Client: How does a binder hold a surface made of packed helices, where greasy side chains sit among several arginines and a lysine? Bare hydrophobic bulk could cover the oily part yet ignore the charges, and charged groups could do the reverse. The target is the DUF2019 domain-containing protein from Aurantimonas sp. CSK15Z-1, and the binder is a nanobody.

Target sequence: MTTQPLISLTLQELVAEFVEVSLQQERAERLLEQSKINRAVRRRFEIRDELKCRDGDQRRMLRDLYDHPSSQVQLNAASSTLFHFPEEARQKIEYLSRWEVGLVALEARTLLSALDKRGWVPT
Starting nanobody sequence: QVQLVESGGGLVQAGGSLRLSCAASGSDSSINIMGWYRQAPGKQRELVAAINSDGIPDYADSVKGRFTLSRDNAKNTVYLQMNSLKPEDTAVYYCNVFNGLFYWGQGTQVTVSS

Structure prediction before any mutation:
């Protein structure tokens, strides 16, 4: 995990950091290490926001991660691109909610509930 | 960023009550969903109850009628009143908030002895 300011990173470095912190989240979730989970989530939010602020809203680059080997990376990428690719991102989230286990599946189901039942709108 | 402070867990005999609270603090002016999840040893984490900003709660079937979730939007705090507790309710209870991303509390142990 880099300590450089995110604004100084290239788009490719930001995407790589997004993957790295998502893998950190995945490991922490398997070990139920809540503070490490939250740290990874907080960092991912910062990376997502930096991508959003780049010209043309570069969160769309995360679509390439929908096929990443890690289900956590897939979920984080899909959830971060619901505004850009509402049908494709939702299909990925539905797949994870149905066929995965553990916290990834729970997060996917909770996200679908937020969209469908709780009035959350992606921005 | 959001920080969560949980309180209210503990040891109680079956049939007893506990009240959990979780205060969310941070820079966000609106938190869409707040709720509680629980995880018993060797089991997967499951939803207990969640409530949106309009104050409309939803409950897992296993706790309906026994647990009541309420929310104070001015304090960004959610309360779970747990009545008629059973040994099966024994778990670590995690506060969760959603505002585009999920944040988890550190968890509070609830132990219900028979």
């Amino acid at each position: 995990m880099t300590t450089q300011p995110l604004i100084s990173l290239t788009l490719q470095e930001l995407v790589a950091e997004f993957v790295e912190v998502s893998l950190q989240q995945e490991r922490a979730e398997r070990l139920l290490e809540q503070s490490k989970i939250n740290r990874a989530v907080r960092r991912r939010f910062e990376i997502r926001d930096e991508l959003k602020c780049r010209d043309g809203d570069q969160r769309r680059m995360l679509r390439d991660l929908y096929d990443h080997p890690s289900s956590q990376v897939q979920l984080n990428a899909a959830s971060s691109t619901l505004f850009h690719f509402p049908e494709e991102a939702r299909q990925k989230i539905e797949y994870l909610s149905r066929w995965e286990v553990g916290l990834v599946a729970l997060e996917a189901r909770t996200l679908l509930s937020a969209l469908d039942k709780r009035g959350w709108v992606p921005t | 960023q959001v920080q969560l402070v949980e309180s209210g867990g503990g040891l109680v005999q079956a049939g007893g009550s506990l009240r959990l609270s979780c205060a969310a603090s941070g820079s966000d002016s609106s938190i869409n969903i707040m709720g509680w999840y629980r995880q018993a040893p060797g089991k997967q984490r499951e939803l207990v109850a969640a409530i949106n900003s309009d104050g409309i709660p939803d409950y897992a079937d296993s706790v309906k009628g026994r647990f009541t979730l309420s929310r104070d939007n001015a304090k960004n705090t959610v309360y779970l009143q747990m009545n008629s507790l059973k040994p099966e309710d024994t778990a670590v209870y995690y506060c969760n908030v959603f505002n585009g991303l999920f944040y988890w509390g550190q968890g509070t142990q609830v132990t219900v002895s028979s």

Consultant: On the target, the oily part includes V41, F45, L103, L106, L111 and A114, with W120 at one edge. R42, R44, R48, K117 and R118 supply positive charge, and E107 is a negative exception. The starting nanobody reaches this surface with all three CDRs and part of its framework. Its CDR3 places F98, L101, F102 and Y103 on the helices, while D58 in CDR2 pairs with K117 and R118. Binder residues are counted straight along the chain, not by an antibody scheme. The structures and the affinity changes alike are computed estimates, and only experiments could confirm them.

Client: Begin in CDR2. What does I to A at position 56 do?

Consultant: I56 sits at the rim and only grazes the target's R118. Predicted affinity is essentially unchanged, so the template stays as it is. A56 has no steady contact with the target, and N32 in CDR1 loses its packing against W120. The likely reason for the flat result is that I56 contributes little to begin with.

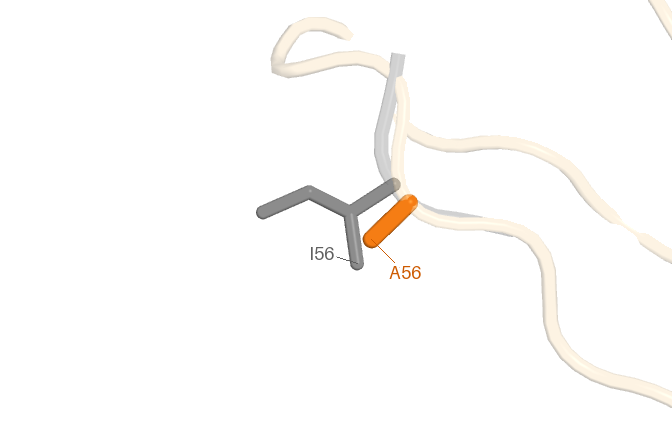
Close-up of I56A, with the old side chain in gray and the new one in orange; no target residue, which would be blue, is close enough to be drawn. These views use one predicted model apiece and draw its polar contacts as dashes; the description keeps to bonds found in a majority of the models.

Client: Next is a double mutant: N to E at position 52 in CDR2, with L to V at position 101 in CDR3.

Consultant: In the template, N52 hardly meets R118, while L101 packs against V41 and F45. The pair gives lower predicted affinity, and neither replacement is kept. E52 gains a hydrogen bond to S113, but V101 reaches only F45, and the framework residue Q1 loses R42. Valine's smaller side chain may cover too little of the oily patch, though the two effects can't be separated here.

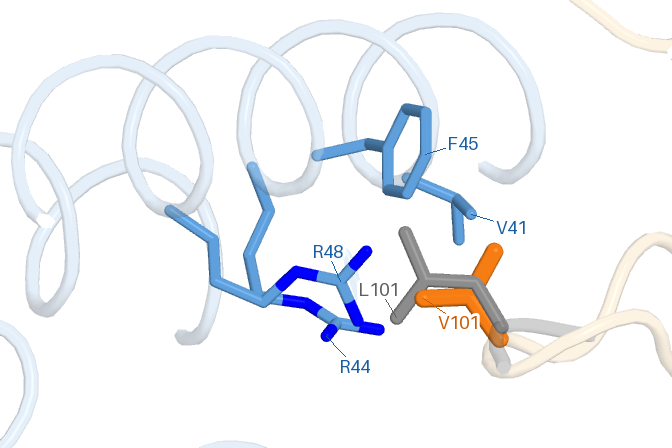
Close-up of L101V, with target residues V41, R44, F45 and R48.

Client: What if CDR3 changes at two neighbouring positions, G to V at 100 and L to R at 101?

Consultant: G100 just brushes W120, and L101 is still the residue on V41 and F45. For this mutant, predicted affinity is much lower, and the template is retained. V100 now packs on F45, and R101 still lies on V41 and F45. Elsewhere, N32 loses W120 and the backbone of G105 loses its hydrogen bond to Q34. One plausible factor is the added positive charge near R44 and R48, but the blame can't be divided between the two replacements.

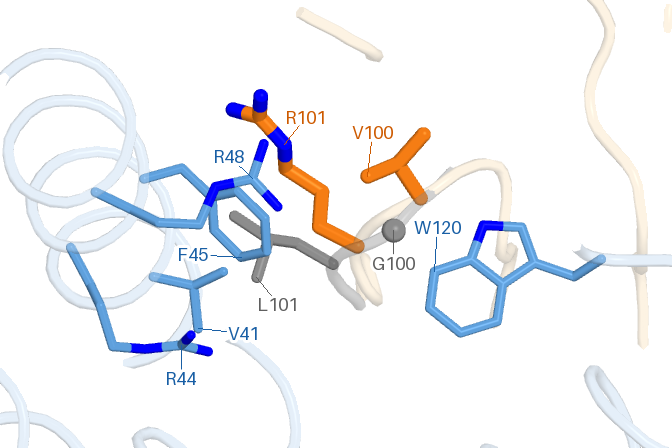
Close-up of L101R and G100V, with target residues V41, R44, F45, R48 and W120.

Client: And L to F at position 101, alone?

Consultant: The starting point is the same leucine, resting on V41 and F45. Here predicted affinity is higher, so F101 joins the template. The new ring packs on F45, and Y103 gains a contact with N38. A larger, aromatic side chain probably suits the phenylalanine it faces, even though V41 is no longer among its contacts.

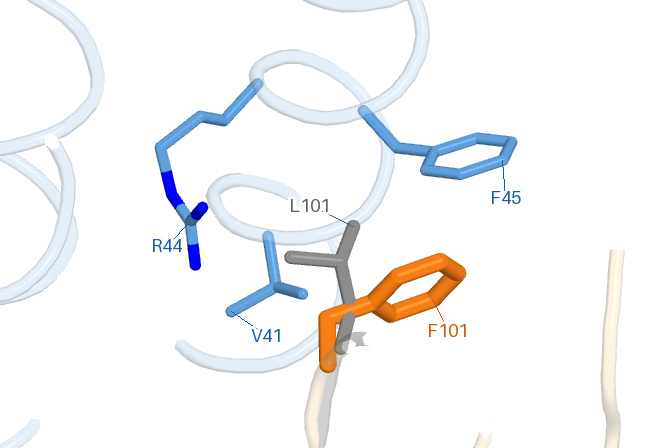
Close-up of L101F, with target residues V41, R44 and F45.

Client: With F101 in place, consider I to M at position 33 in CDR1 together with G to L at position 100.

Consultant: I33 packs on A114 and R118, and G100 still makes only a marginal contact with W120. This double mutant has much lower predicted affinity and is set aside. M33 keeps R118 but loses A114, while L100 packs on W120. N32 gains a hydrogen bond to the backbone of R118, and Y103 loses N38. The new contacts evidently don't compensate, but this mutant can't show which replacement does the harm.

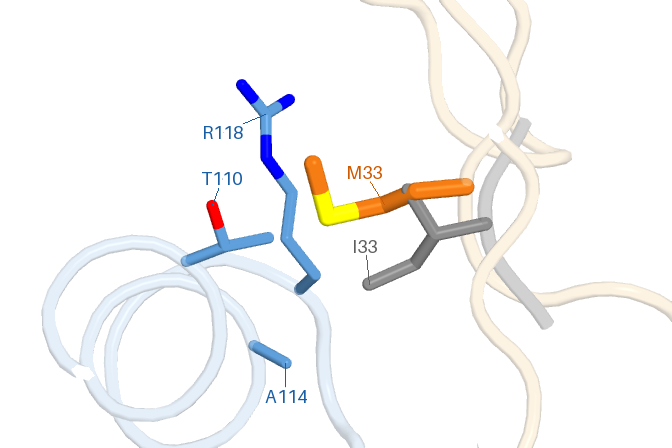
Close-up of I33M, with target residues T110, A114 and R118.

Client: Then take position 100 by itself, G to I.

Consultant: The glycine there has little beyond its slight touch on W120. Predicted affinity is lower with isoleucine, so G100 remains. I100 does pack on F45 and R48, so more contact does not bring a gain. Perhaps the loop pays for losing glycine's small size and flexibility.

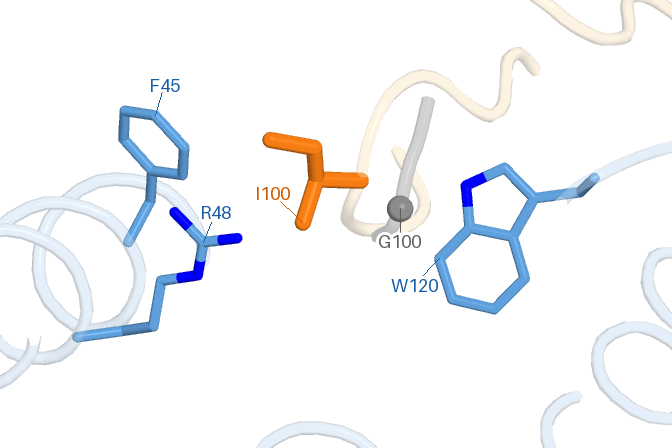
Close-up of G100I, with target residues F45, R48 and W120.

Client: F to Y at position 98 in CDR3 looks conservative. How does it fare?

Consultant: F98 packs on L111, A114 and W120. Predicted affinity is much lower, and the template keeps its phenylalanine. Y98 touches the same three residues, so the contacts alone don't explain the drop. The added hydroxyl may be the problem, since it brings a polar group into a mostly nonpolar contact.

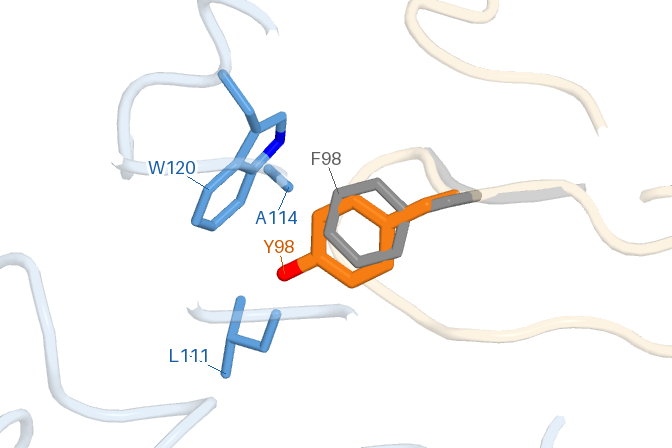
Close-up of F98Y, with target residues L111, A114 and W120.

Client: Back in CDR2, what about D to N at position 58?

Consultant: In the current template, D58 forms a salt bridge with R118. The mutant's predicted affinity is lower, and the aspartate stays. N58 still makes a hydrogen bond to R118, but Y103 loses its contact with N38. Asparagine is close in size but carries no charge, so the lost charge pairing is the likely cost.

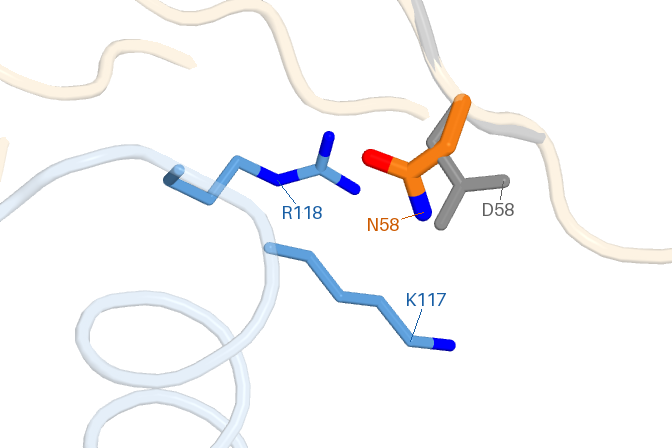
Close-up of D58N, with target residues K117 and R118.

Client: Position 102 in CDR3 lies near E107. Does F to R there make use of that charge?

Consultant: F102 packs on E107, T110 and L111. The arginine does find its partner, yet predicted affinity is much lower and the replacement is dropped. R102 forms salt bridges with E29 and E107, packs on L103 and E107, and hydrogen-bonds to N38 through its backbone. Q1 loses R42. The new charge pairs apparently don't repay the nonpolar contact given up at T110 and L111.

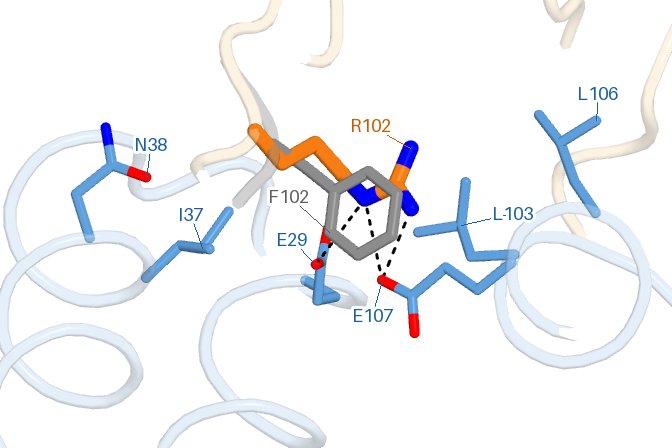
Close-up of F102R, the old binder laid onto the new pose, with target residues E29, I37, N38, L103, L106 and E107.

Client: Position 56 again, this time I to T.

Consultant: I56 still has only a faint contact with R118. There is no real change in predicted affinity, and the template stands. T56 finds no lasting contact of its own, although N52 and S53 gain hydrogen bonds to R118. Those extra bonds bring no visible benefit, and the contacts don't say why.

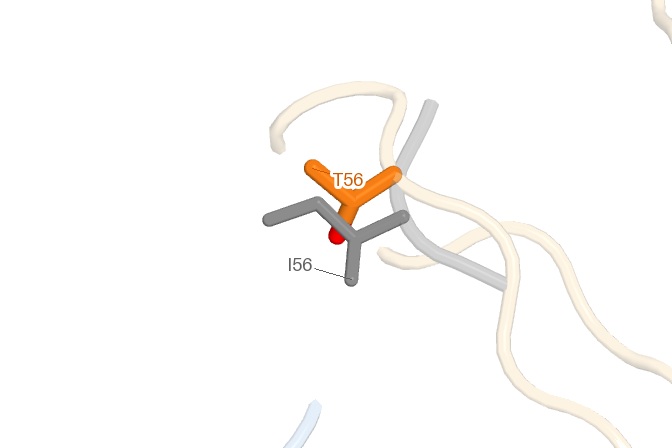
Close-up of I56T; no target residue is close enough to be drawn.

Client: Now two CDR3 replacements together, G to L at position 100 and F to V at position 102.

Consultant: Before the change, G100 lies at the edge of W120 and F102 covers E107, T110 and L111. Predicted affinity is much lower, and neither is adopted. L100 packs on F45 and W120, but V102 keeps only T110. F101 picks up R44, L75 and E107. Valine may be too small to fill the place of phenylalanine, though the leucine at 100 could share the blame.

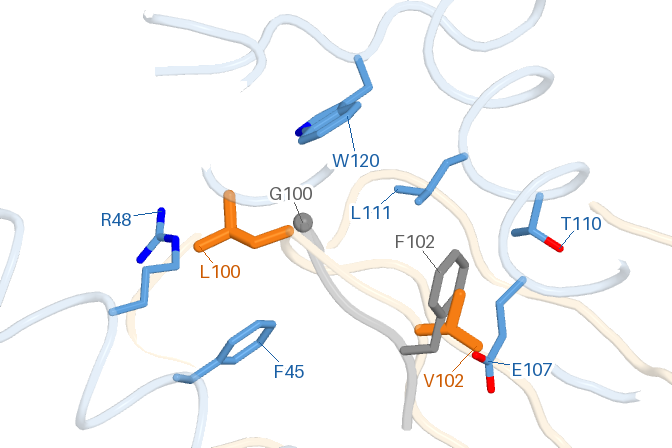
Close-up of F102V and G100L, with target residues F45, R48, E107, T110, L111 and W120.

Client: What does an acid do at position 98, F to D?

Consultant: It replaces the ring that packs on L111, A114 and W120. The mutant has much lower predicted affinity, so F98 holds its place. D98 has just a slight contact with A114, while A50 gains packing on R118. A small charged group is probably a poor match for this nonpolar spot.

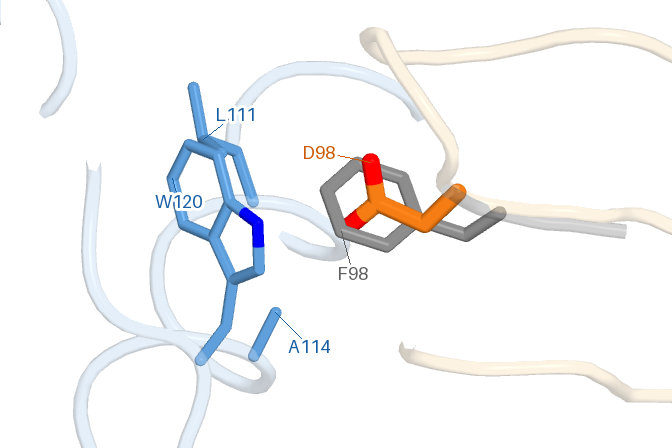
Close-up of F98D, with target residues L111, A114 and W120.

Client: And Y to H at position 103, at the end of CDR3?

Consultant: Y103 packs on N38, V41 and R42. Predicted affinity is lower, and the tyrosine is kept. H103 makes no steady contact with the target at all. Its smaller side chain likely can't cover the same ground.

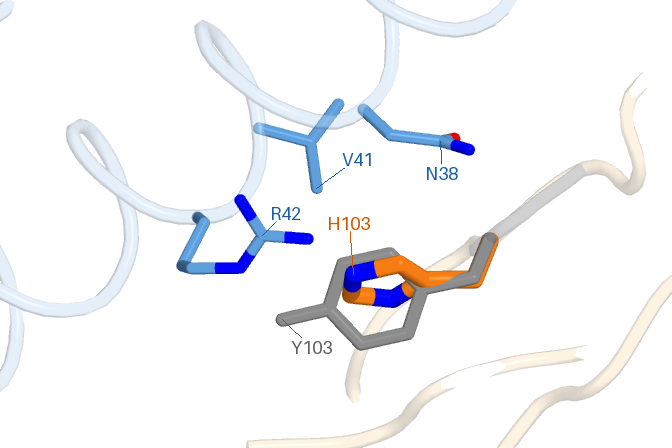
Close-up of Y103H, with target residues N38, V41 and R42.

Client: The next mutant joins N to L at position 32 in CDR1 with F to L at position 102.

Consultant: N32 only skims W120, and F102 has its usual contacts with E107, T110 and L111. Predicted affinity is higher, and both leucines enter the template. L32 now packs on W120, while L102 keeps E107 and T110 but not L111. V2 gains a backbone hydrogen bond to R42, N52 a hydrogen bond to R118, and F101 a contact with R44. A nonpolar side chain beside W120 is a reasonable explanation, but the two replacements are never tested apart.

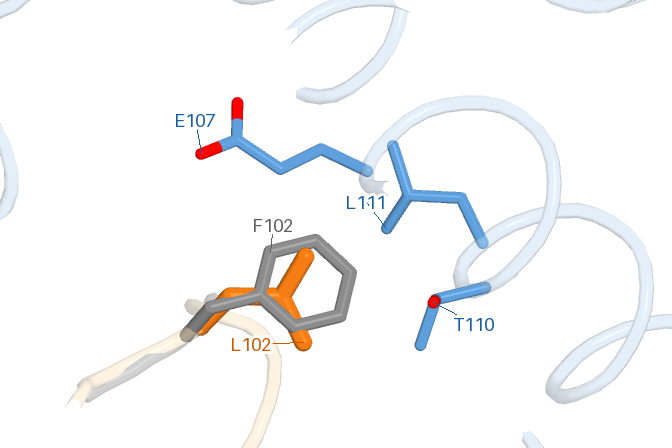
Close-up of F102L, with target residues E107, T110 and L111.

Client: In that new template, what about I to S at position 56?

Consultant: I56 now has no steady contact with the target. Predicted affinity barely moves, and the isoleucine stays. S56 also makes no lasting contact, which fits a position that bears little of the load.

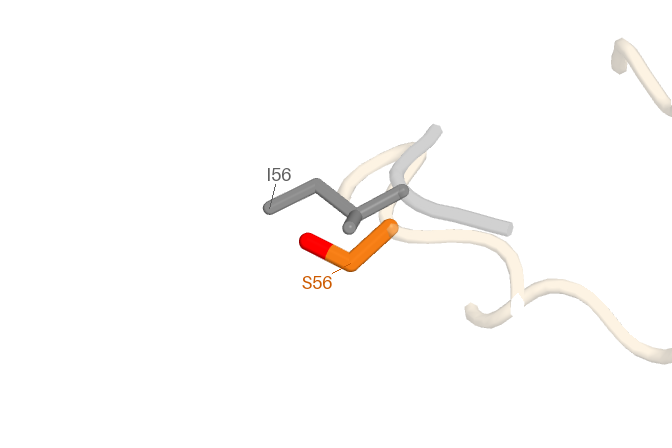
Close-up of I56S; no target residue is close enough to be drawn.

Client: Would a longer polar side chain help at position 50 in CDR2, A to Q?

Consultant: A50 sits lightly against R118. Predicted affinity is about the same, so the alanine remains. Q50 comes near S113 and R118 without a firm hold on either. Extra length and polarity seem to bring nothing when no solid contact forms.

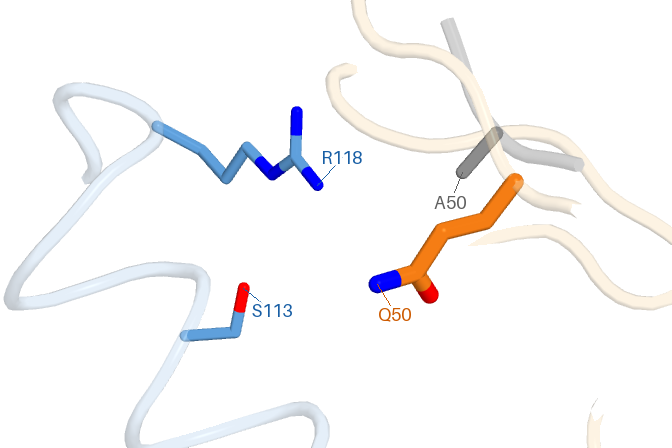
Close-up of A50Q, with target residues S113 and R118.

Client: Consider N to H at position 52.

Consultant: N52 both hydrogen-bonds to R118 and packs on it. With histidine, predicted affinity is higher, and H52 is carried forward. It hydrogen-bonds to S113 and packs on S113, K117 and R118. D54 gains a salt bridge with R118 and F98 gains T110, while I33 and D58 lose R118 and W104 loses L106. The larger ring probably covers more of the target than asparagine does.

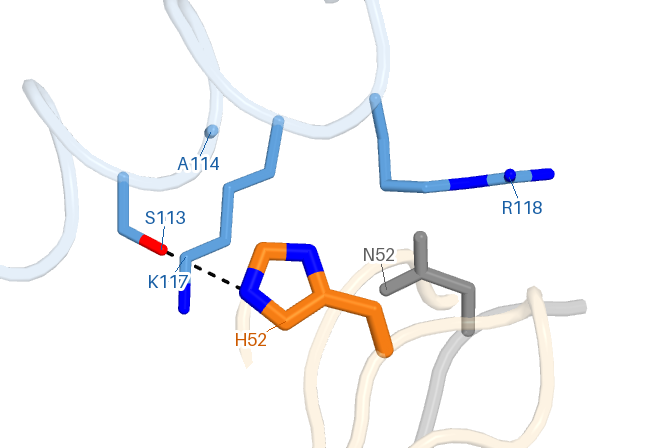
Close-up of N52H, with target residues S113, A114, K117 and R118.

Client: D54 now has a salt bridge. Does D to E at position 54 preserve it?

Consultant: The aspartate packs on R118 as well as pairing with it. Predicted affinity is about level, and D54 is retained. E54 has no steady contact, so that salt bridge is gone, and D58 also loses its pairing with K117. The contacts don't explain why these losses cost so little.

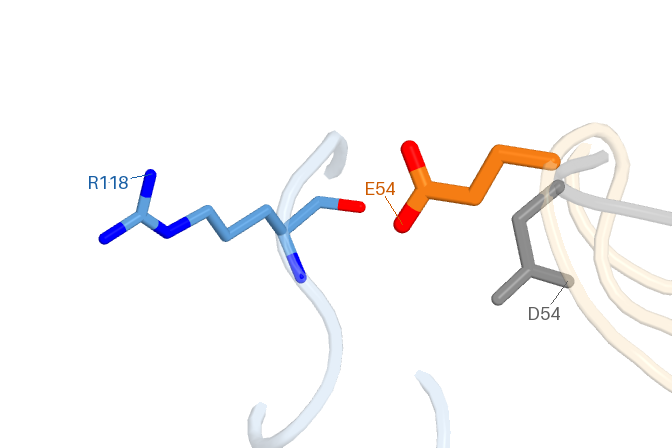
Close-up of D54E, with target residue R118.

Client: Finally, G to L at position 100, without a partner.

Consultant: G100 remains a bystander with a slight touch on W120. Predicted affinity is lower, so the leucine is rejected. L100 packs on F45, but D54 loses its packing on R118 and D58 its salt bridge with K117. As with isoleucine, a bulky side chain here probably costs the loop more than its contact returns.

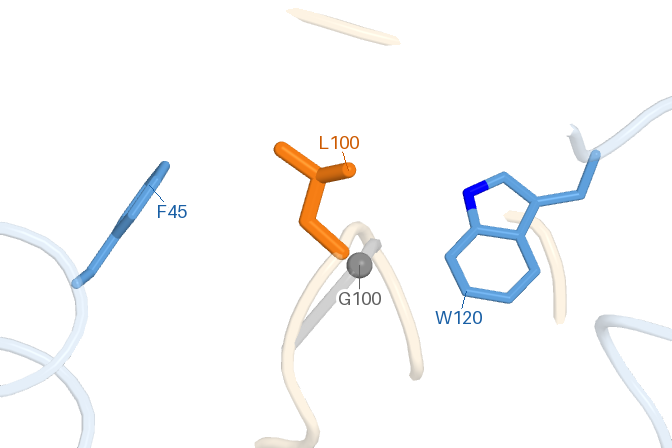
Close-up of G100L, with target residues F45 and W120.

Client: Which design stands as the overall best?

Consultant: It is the template carrying L32, H52, F101 and L102. Its predicted affinity is much higher than that of the starting nanobody.

Final nanobody sequence: QVQLVESGGGLVQAGGSLRLSCAASGSDSSILIMGWYRQAPGKQRELVAAIHSDGIPDYADSVKGRFTLSRDNAKNTVYLQMNSLKPEDTAVYYCNVFNGFLYWGQGTQVTVSS

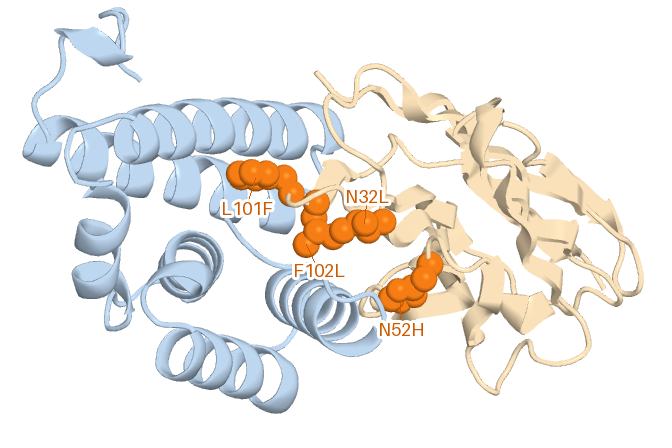
The whole final complex, with the target in pale blue, the binder in pale orange and the side chains that differ from the start as orange spheres.

Client: What, then, does this target want from a binder?

Consultant: The predictions favor a nonpolar CDR3 core. Position 98 needs phenylalanine against L111, A114 and W120; even a hydroxyl is costly there, and an acid is too. Position 101 favors a large aromatic on F45. Position 102 appears to want a sizeable nonpolar side chain near T110: leucine sits in the best design, arginine fails despite its salt bridges, and valine is tested only beside a change at 100. Y103 should stay, since histidine loses its contacts.

Around that core, leucine at 32 probably helps by meeting W120, though it arrives together with L102. Histidine at 52 suits S113, K117 and R118. An acid at 58 answers the positive charge of K117 and R118, and its neutral counterpart does worse. Not every charge pair matters equally, because glutamate at 54 loses one at no clear cost.

Position 100 is best left as glycine, as both isoleucine and leucine lower predicted affinity on their own. Positions 50 and 56 tolerate the replacements tried, so they offer little leverage. Methionine at 33 remains unresolved, having been tried only alongside leucine at 100. The broader lesson is that a new contact is not a gain in itself: it has to suit its surroundings and cost the loop little.